# Nanobody substitutions at a modelled interface with MerD

Target, the HTH-type transcriptional regulator MerD from Pseudomonadota: MNAYTISRLAEDAGVSVHVVRDYVLRGLLHPARRTDSGYGIFDEQSLMRLRFVRTAFESGIGLDELARLCRALDADDGSDVIGCVERLLRQIAARQAALAVVETQLAGLTHCADEGHAHA

Starting nanobody binder, numbered sequentially along the chain: QVQLQESGGGLVQPGGSLRLSCAASGFTFRKYLEYWVRQAPEKGLEWVSTISDDGGFTYYADSVKGRFTVSRDNAKNTLYLQMNSLKPEDAAQYYCAKLDLKTFFYGIAYRGQGTQVTVSS

This is the structural model for those sequences.
Amino acid sequence: MNAYTISRLAEDAGVSVHVVRDYVLRGLLHPARRTDSGYGIFDEQSLMRLRFVRTAFESGIGLDELARLCRALDADDGSDVIGCVERLLRQIAARQAALAVVETQLAGLTHCADEGHAHA
Amino acid sequence: QVQLQESGGGLVQPGGSLRLSCAASGFTFRKYLEYWVRQAPEKGLEWVSTISDDGGFTYYADSVKGRFTVSRDNAKNTLYLQMNSLKPEDAAQYYCAKLDLKTFFYGIAYRGQGTQVTVSS
Repeated sequence: MNAYTISRLAEDAGVSVHVVRDYVLRGLLHPARRTDSGYGIFDEQSLMRLRFVRTAFESGIGLDELARLCRALDADDGSDVIGCVERLLRQIAARQAALAVVETQLAGLTHCADEGHAHA
Repeated sequence: QVQLQESGGGLVQPGGSLRLSCAASGFTFRKYLEYWVRQAPEKGLEWVSTISDDGGFTYYADSVKGRFTVSRDNAKNTLYLQMNSLKPEDAAQYYCAKLDLKTFFYGIAYRGQGTQVTVSS
């Protein structure tokens, strides 16, 4: 298993070290362990987790909701995980529907109605 | 230990129907979220459907919405996928899978050997 410094983890995930520190503070991410001097050491699971959280956040999902999911996963609480997943999936579906409406309106401004038909 | 065994695949014409089953053992089935994934030749795994532990919530990929129905019978430790209005693009090896909370971010899931669905005229 690879061991990652915070700098290497941030680089591999395409984020700043400050983002990684903020996510650790919020409970979105945890080091696998710390060195004697107190620096966090991360593993491959940390990288995959960071990528998931970053992608979800950049897609418009709130950090509070992601933190609740992460806490449920960390606690091995299957019922809480299911509840978090259900809420997140409903939010994603609603966002997709809203984006489709916006896409149709914008397409209508650029070309005639024939060319404004949205691809589904 | 954990075992998932898919069945019910076969050859069907476009527009036809199939019902897949997944027999589960080696874990407390009713406590876990279950899902279906499929793999067509030369493609990666594609998520198909998810069902909550009590069956109260179901979710579908856009490509199968309205045509597929996931269900479960917790007394029989069995997961089902009813597939209607089958299309050639639905042809794939279908697997049921169990969510593993400790390895969620690794993308590791328990799954069976799969069952083949073939759609051709």

All structures and outcomes reported here were predicted by computation, and none was measured in an experiment.

(1) The first round combined L33K in the binder's CDR1 with F57E in CDR2, and the modelled interface deteriorated. Both substitutions exchanged a hydrophobic side chain for a charged one. Neither the starting design nor the variant could be placed reliably on MerD, so contacts offered no explanation. The starting design remained the baseline.

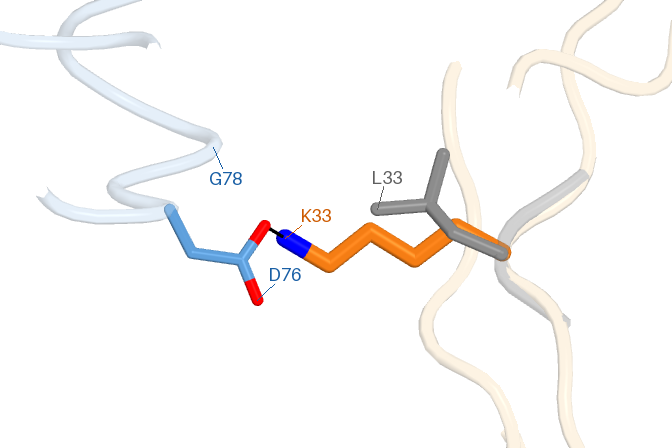
L33K near target Asp76 and Gly78, with the old binder laid onto the new pose (old side chain gray, new one orange, target residues blue). Each close-up shows one of several predicted models, with close polar atoms joined by dashes; the text counts only contacts that most of the models share.

(2) With F105E in CDR3, the modelled interface deteriorated. A carboxylate replaced an aromatic ring, which may have removed useful nonpolar surface, although the pose was too uncertain to identify a partner. The substitution was dropped.

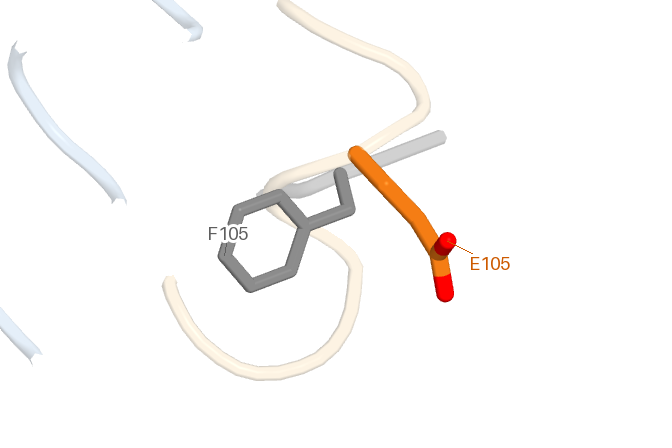
F105E, with the old binder laid onto the new pose and no target residue close enough to draw.

(3) Pairing L101N with F105L made the modelled interface deteriorate, and neither was kept. CDR3 became more polar at one position and lost a ring at the other. With both changed together and the pose unresolved, their effects could not be separated.

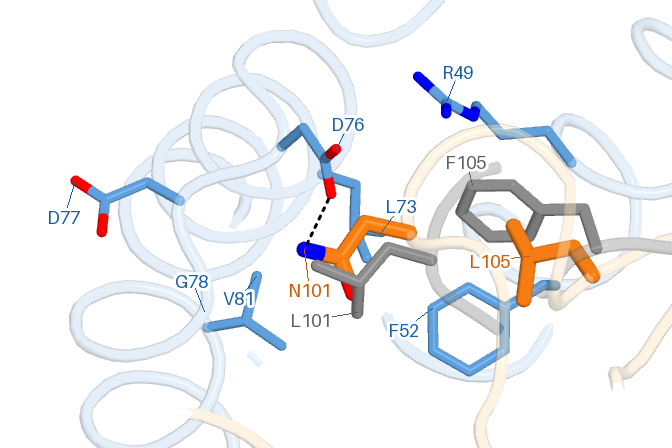
L101N and F105L among target residues including Arg49, Phe52, Leu73, Asp76 and Val81.

(4) Y106T in CDR3 left the modelled interface essentially unchanged. The large tyrosine ring seemed to offer no advantage over threonine in this background, which still lacked a dependable pose. The baseline retained Tyr106.

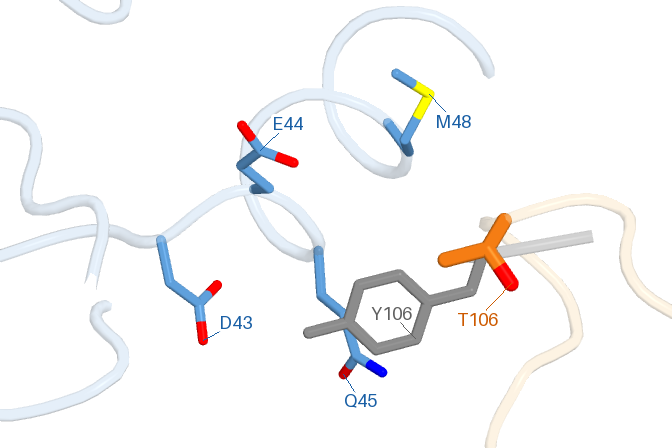
Y106T beside target Asp43, Glu44, Gln45 and Met48.

(5) After Y32W in CDR1, the modelled interface improved greatly. The binder adopted a well-defined pose for the first time, with its Trp32 resting against Ile82 on a target helix. The larger indole plausibly covered this branched hydrophobic side chain better than tyrosine could, though Tyr32 had no reliable contacts for comparison. This variant became the baseline.

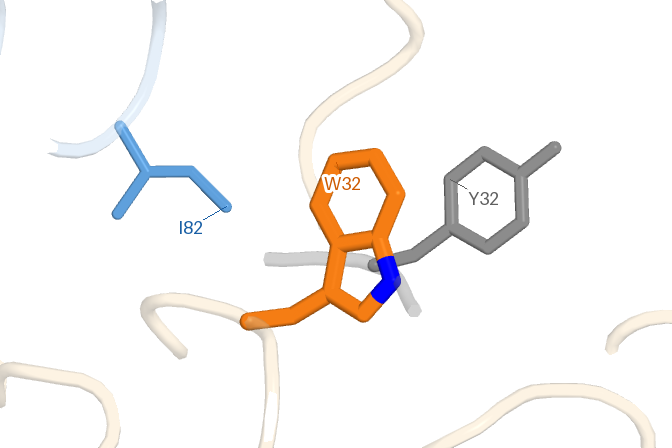
Y32W next to target Ile82.

(6) F57I was tested in CDR2, and the modelled interface deteriorated sharply. Binder Phe57 had lain against target Leu89 and Arg90, whereas the isoleucine variant could not be positioned with confidence. Hydrophobicity alone appeared insufficient here, perhaps because a branched side chain fitted along the arginine less well than a flat ring. Phe57 stayed.

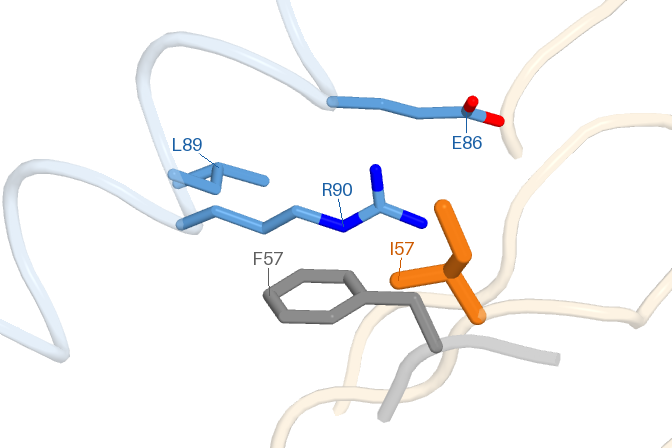
F57I with target Glu86, Leu89 and Arg90.

(7) Together, F105E and Y106S caused a large deterioration of the modelled interface. Binder Phe105 had nestled among target Met48, Arg49, Phe52 and Leu73. Its neighbour Tyr106 had contacted target Glu44, Gln45 and Met48 and hydrogen-bonded to the Gln45 backbone. The variant lost its defined pose and was discarded. A charge in the mostly nonpolar site around Phe105 was the likelier cause, given round 2, but the serine may have contributed.

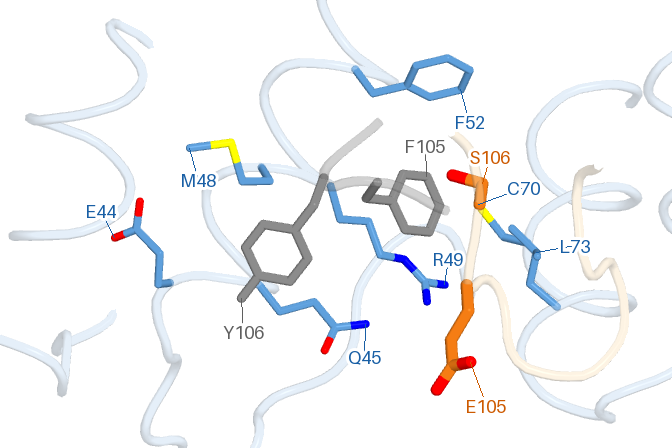
F105E and Y106S laid onto the earlier pose, near target residues including Gln45, Met48, Arg49, Phe52 and Leu73.

(8) Under W32L, the modelled interface deteriorated. Binder Trp32 had touched target Ile82, but leucine found no consistent partner. Binder Leu33 also lost its contact with Ile82, and binder Phe57 its contact with target Arg90. Leucine was probably too small to reach the helix and steady these contacts, and the baseline kept tryptophan.

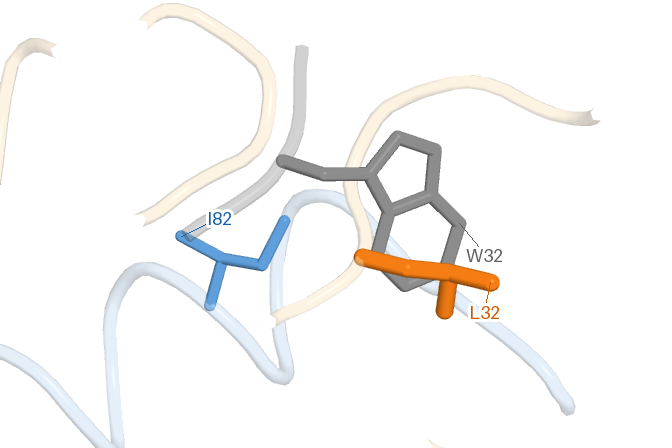
W32L next to target Ile82.

(9) The CDR2 substitution Y59A made the modelled interface deteriorate severely. Binder Tyr59 had packed against target Leu89 and Ala93 and formed a hydrogen bond to Gln96, while alanine only grazed target Ile82 in a shifted pose. Binder Trp32 and Phe104 also parted from target Ile82 and Val85, respectively. The tyrosine, which was retained, seemed to help orient the whole binder.

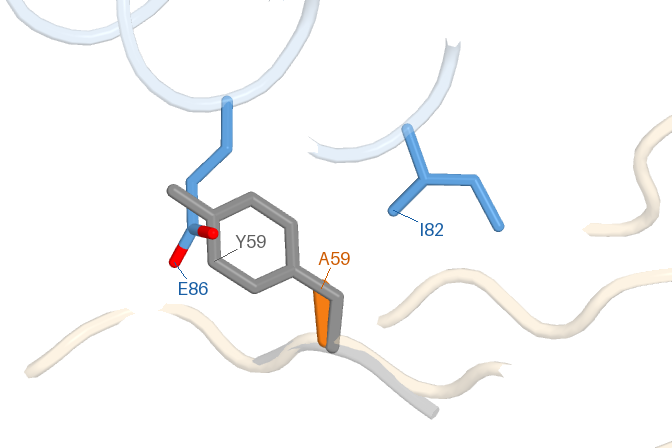
Y59A near target Ile82 and Glu86, with the old binder laid onto the new pose.

(10) When F57I was combined with Y59L, the modelled interface deteriorated. The binder moved, and both positions left the patch around target Leu89: Ile57 met target Ser79 and Ile82, and Leu59 met target Ile82 and Glu86. Binder Leu101 gained a contact with target Leu73, but binder Trp32 and Leu33 lost theirs with target Ile82 and Val85, respectively. The aliphatic pair apparently could not maintain the arrangement held by the two rings, and it was not adopted.

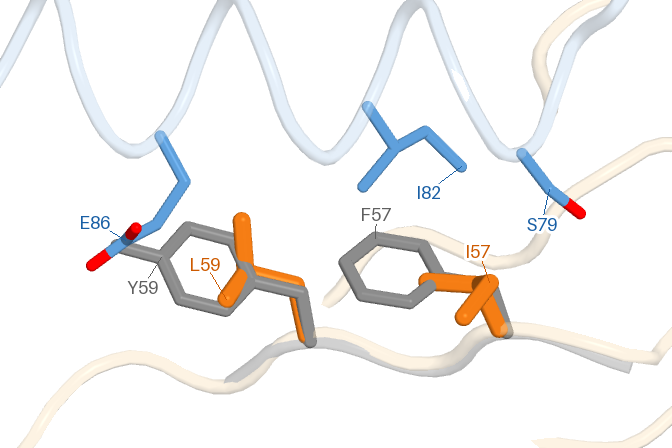
F57I and Y59L near target Ser79, Ile82 and Glu86, with the old binder laid onto the new pose.

(11) F57D and Y106T were introduced together, and the modelled interface improved. Binder Asp57 formed a salt bridge with target Arg90 in place of the ring's packing against Leu89 and Arg90. Binder Thr106 merely brushed target Met48, giving up the tyrosine's broader packing and hydrogen bond, and binder Tyr59 lost its hydrogen bond to target Gln96. The new charge pair may have outweighed these losses, but F57D was never tested alone. Both substitutions entered the baseline.

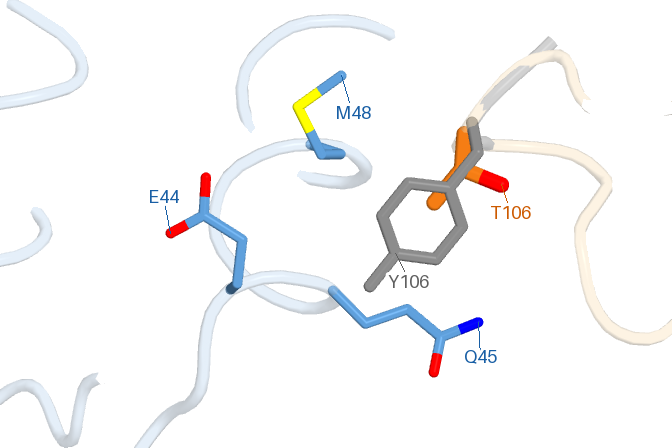
Y106T beside target Glu44, Gln45 and Met48.

(12) L33R with D57W produced a steep deterioration of the modelled interface. Binder Leu33 had sat against target Ile82 and Val85, and binder Asp57 had paired with target Arg90; the variant had no trustworthy pose. Putting a charge on the hydrophobic patch, replacing the salt bridge with a bulky ring, or both could have been responsible. The baseline stood.

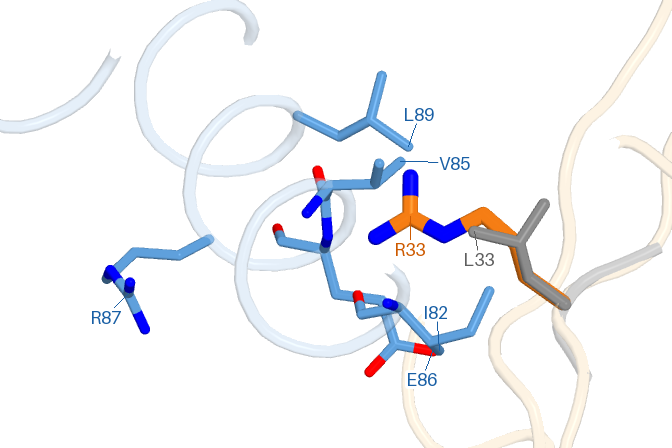
L33R laid onto the earlier pose, with target Ile82, Val85, Glu86, Arg87 and Leu89.

(13) Following D53S in CDR2, the modelled interface improved. Binder Asp53 had made a backbone hydrogen bond to target Glu86, but had also held two negative charges close together. Serine preserved that bond and added another to Glu86, so a repulsion was probably exchanged for a favorable polar contact. Elsewhere, binder Asp57 gained packing against target Arg90, while binder Phe104 lost touch with target Phe52. The substitution was carried forward.

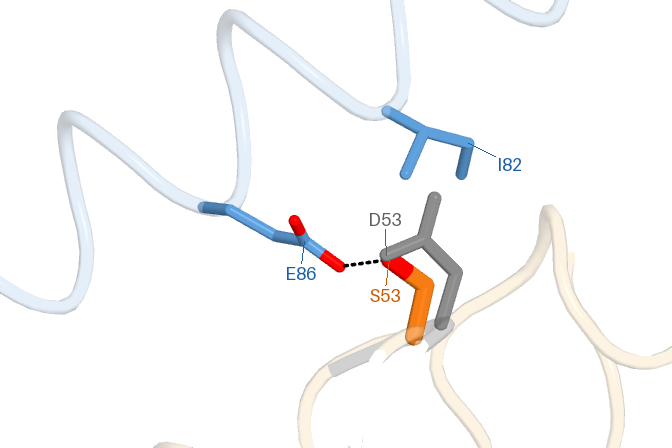
D53S with target Ile82 and Glu86.

(14) With F105R, the modelled interface deteriorated greatly. The binder's ring had contacted target Met48, Arg49, Phe52 and Leu73, and with arginine the pose became uncertain. Like glutamate earlier, a charged group appeared ill-suited to this largely nonpolar site, and target Arg49 may have added repulsion. Phe105 was kept.

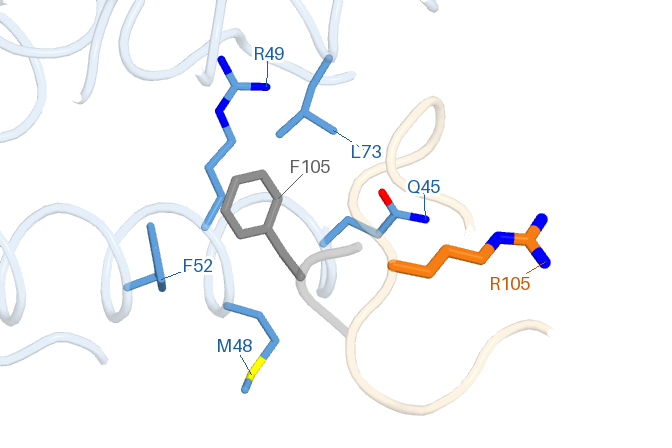
F105R laid onto the earlier pose, with target Gln45, Met48, Arg49, Phe52 and Leu73.

(15) S52R in CDR2 led to a major deterioration of the modelled interface and was rejected. Binder Ser52 had fitted against target Glu86. Although arginine could in principle pair with that glutamate, no reliable pose emerged, suggesting that there was too little room for so long a side chain.

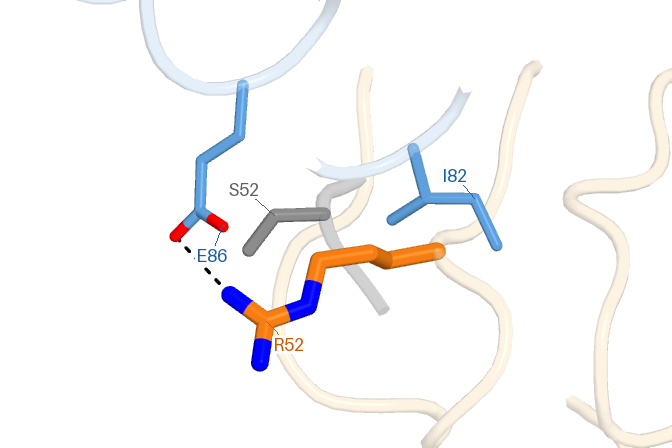
S52R with target Ile82 and Glu86.

(16) F105W was tried next, and the modelled interface held about level. Like phenylalanine, binder Trp105 contacted target Arg49, Phe52 and Leu73, but it traded Met48 for Gln45 and Cys70. The site seemed to accommodate a larger aromatic ring without benefiting from it, and the baseline did not change.

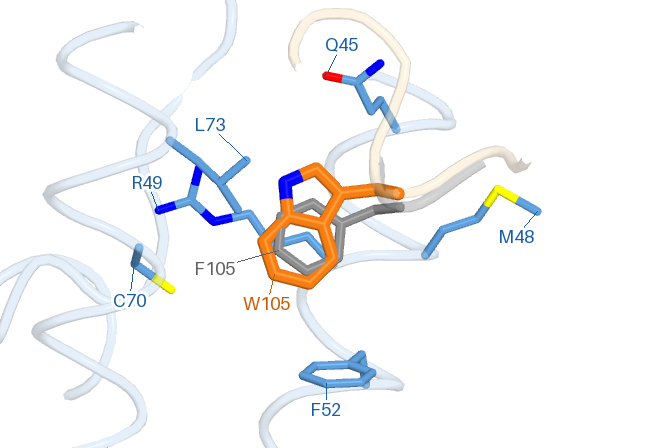
F105W among target Gln45, Met48, Arg49, Phe52, Cys70 and Leu73.

(17) On introduction of F104L in CDR3, the modelled interface deteriorated sharply. Binder Phe104 had bridged target Leu69, Leu73 and Val85, whereas the leucine variant could not be placed reliably. Although still hydrophobic, leucine presumably lacked the reach and flat surface to span these helical residues. The substitution was set aside.

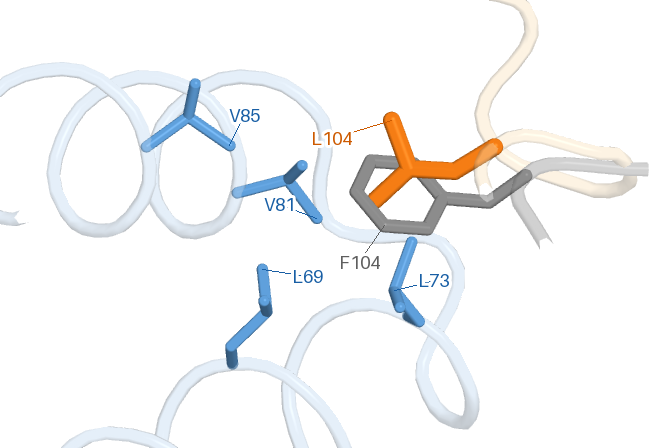
F104L among target Leu69, Leu73, Val81 and Val85.

The best design overall was the baseline established in round 13, carrying Y32W, D53S, F57D and Y106T: QVQLQESGGGLVQPGGSLRLSCAASGFTFRKWLEYWVRQAPEKGLEWVSTISSDGGDTYYADSVKGRFTVSRDNAKNTLYLQMNSLKPEDAAQYYCAKLDLKTFFTGIAYRGQGTQVTVSS

Its modelled interface was greatly improved over that of the starting design, and its pose was predicted with confidence.

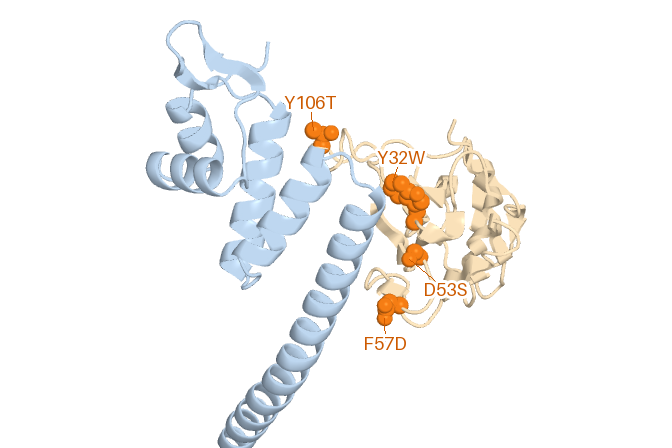
The final complex, with the target pale blue, the binder pale orange and the side chains that differ from the start as orange spheres.

Taken together, the predictions favored a binder that covered the hydrophobic faces of MerD's helices with aromatic side chains: Trp32 on target Ile82, Tyr59 on target Leu89, Phe104 across target Leu69, Leu73 and Val85, and phenylalanine or tryptophan at position 105 against target Arg49, Phe52 and Leu73. Binder Leu33 and Leu101 extended this nonpolar surface, although neither was varied alone. Binder position 106 did not appear to need a ring, and Thr106 lay against target Gln45, with which binder Lys102 made a backbone hydrogen bond.

Opposite the target's charged residues, the predictions favored small, complementary side chains in CDR2: serines at binder positions 52 and 53 beside target Glu86 and, on the evidence of a paired substitution, aspartate at 57 facing target Arg90. They disfavored a charge of either sign at binder position 105, an acid at 53, a bulky arginine at 52, isoleucine at 57, and smaller aliphatic replacements for the rings at 32, 59 and 104.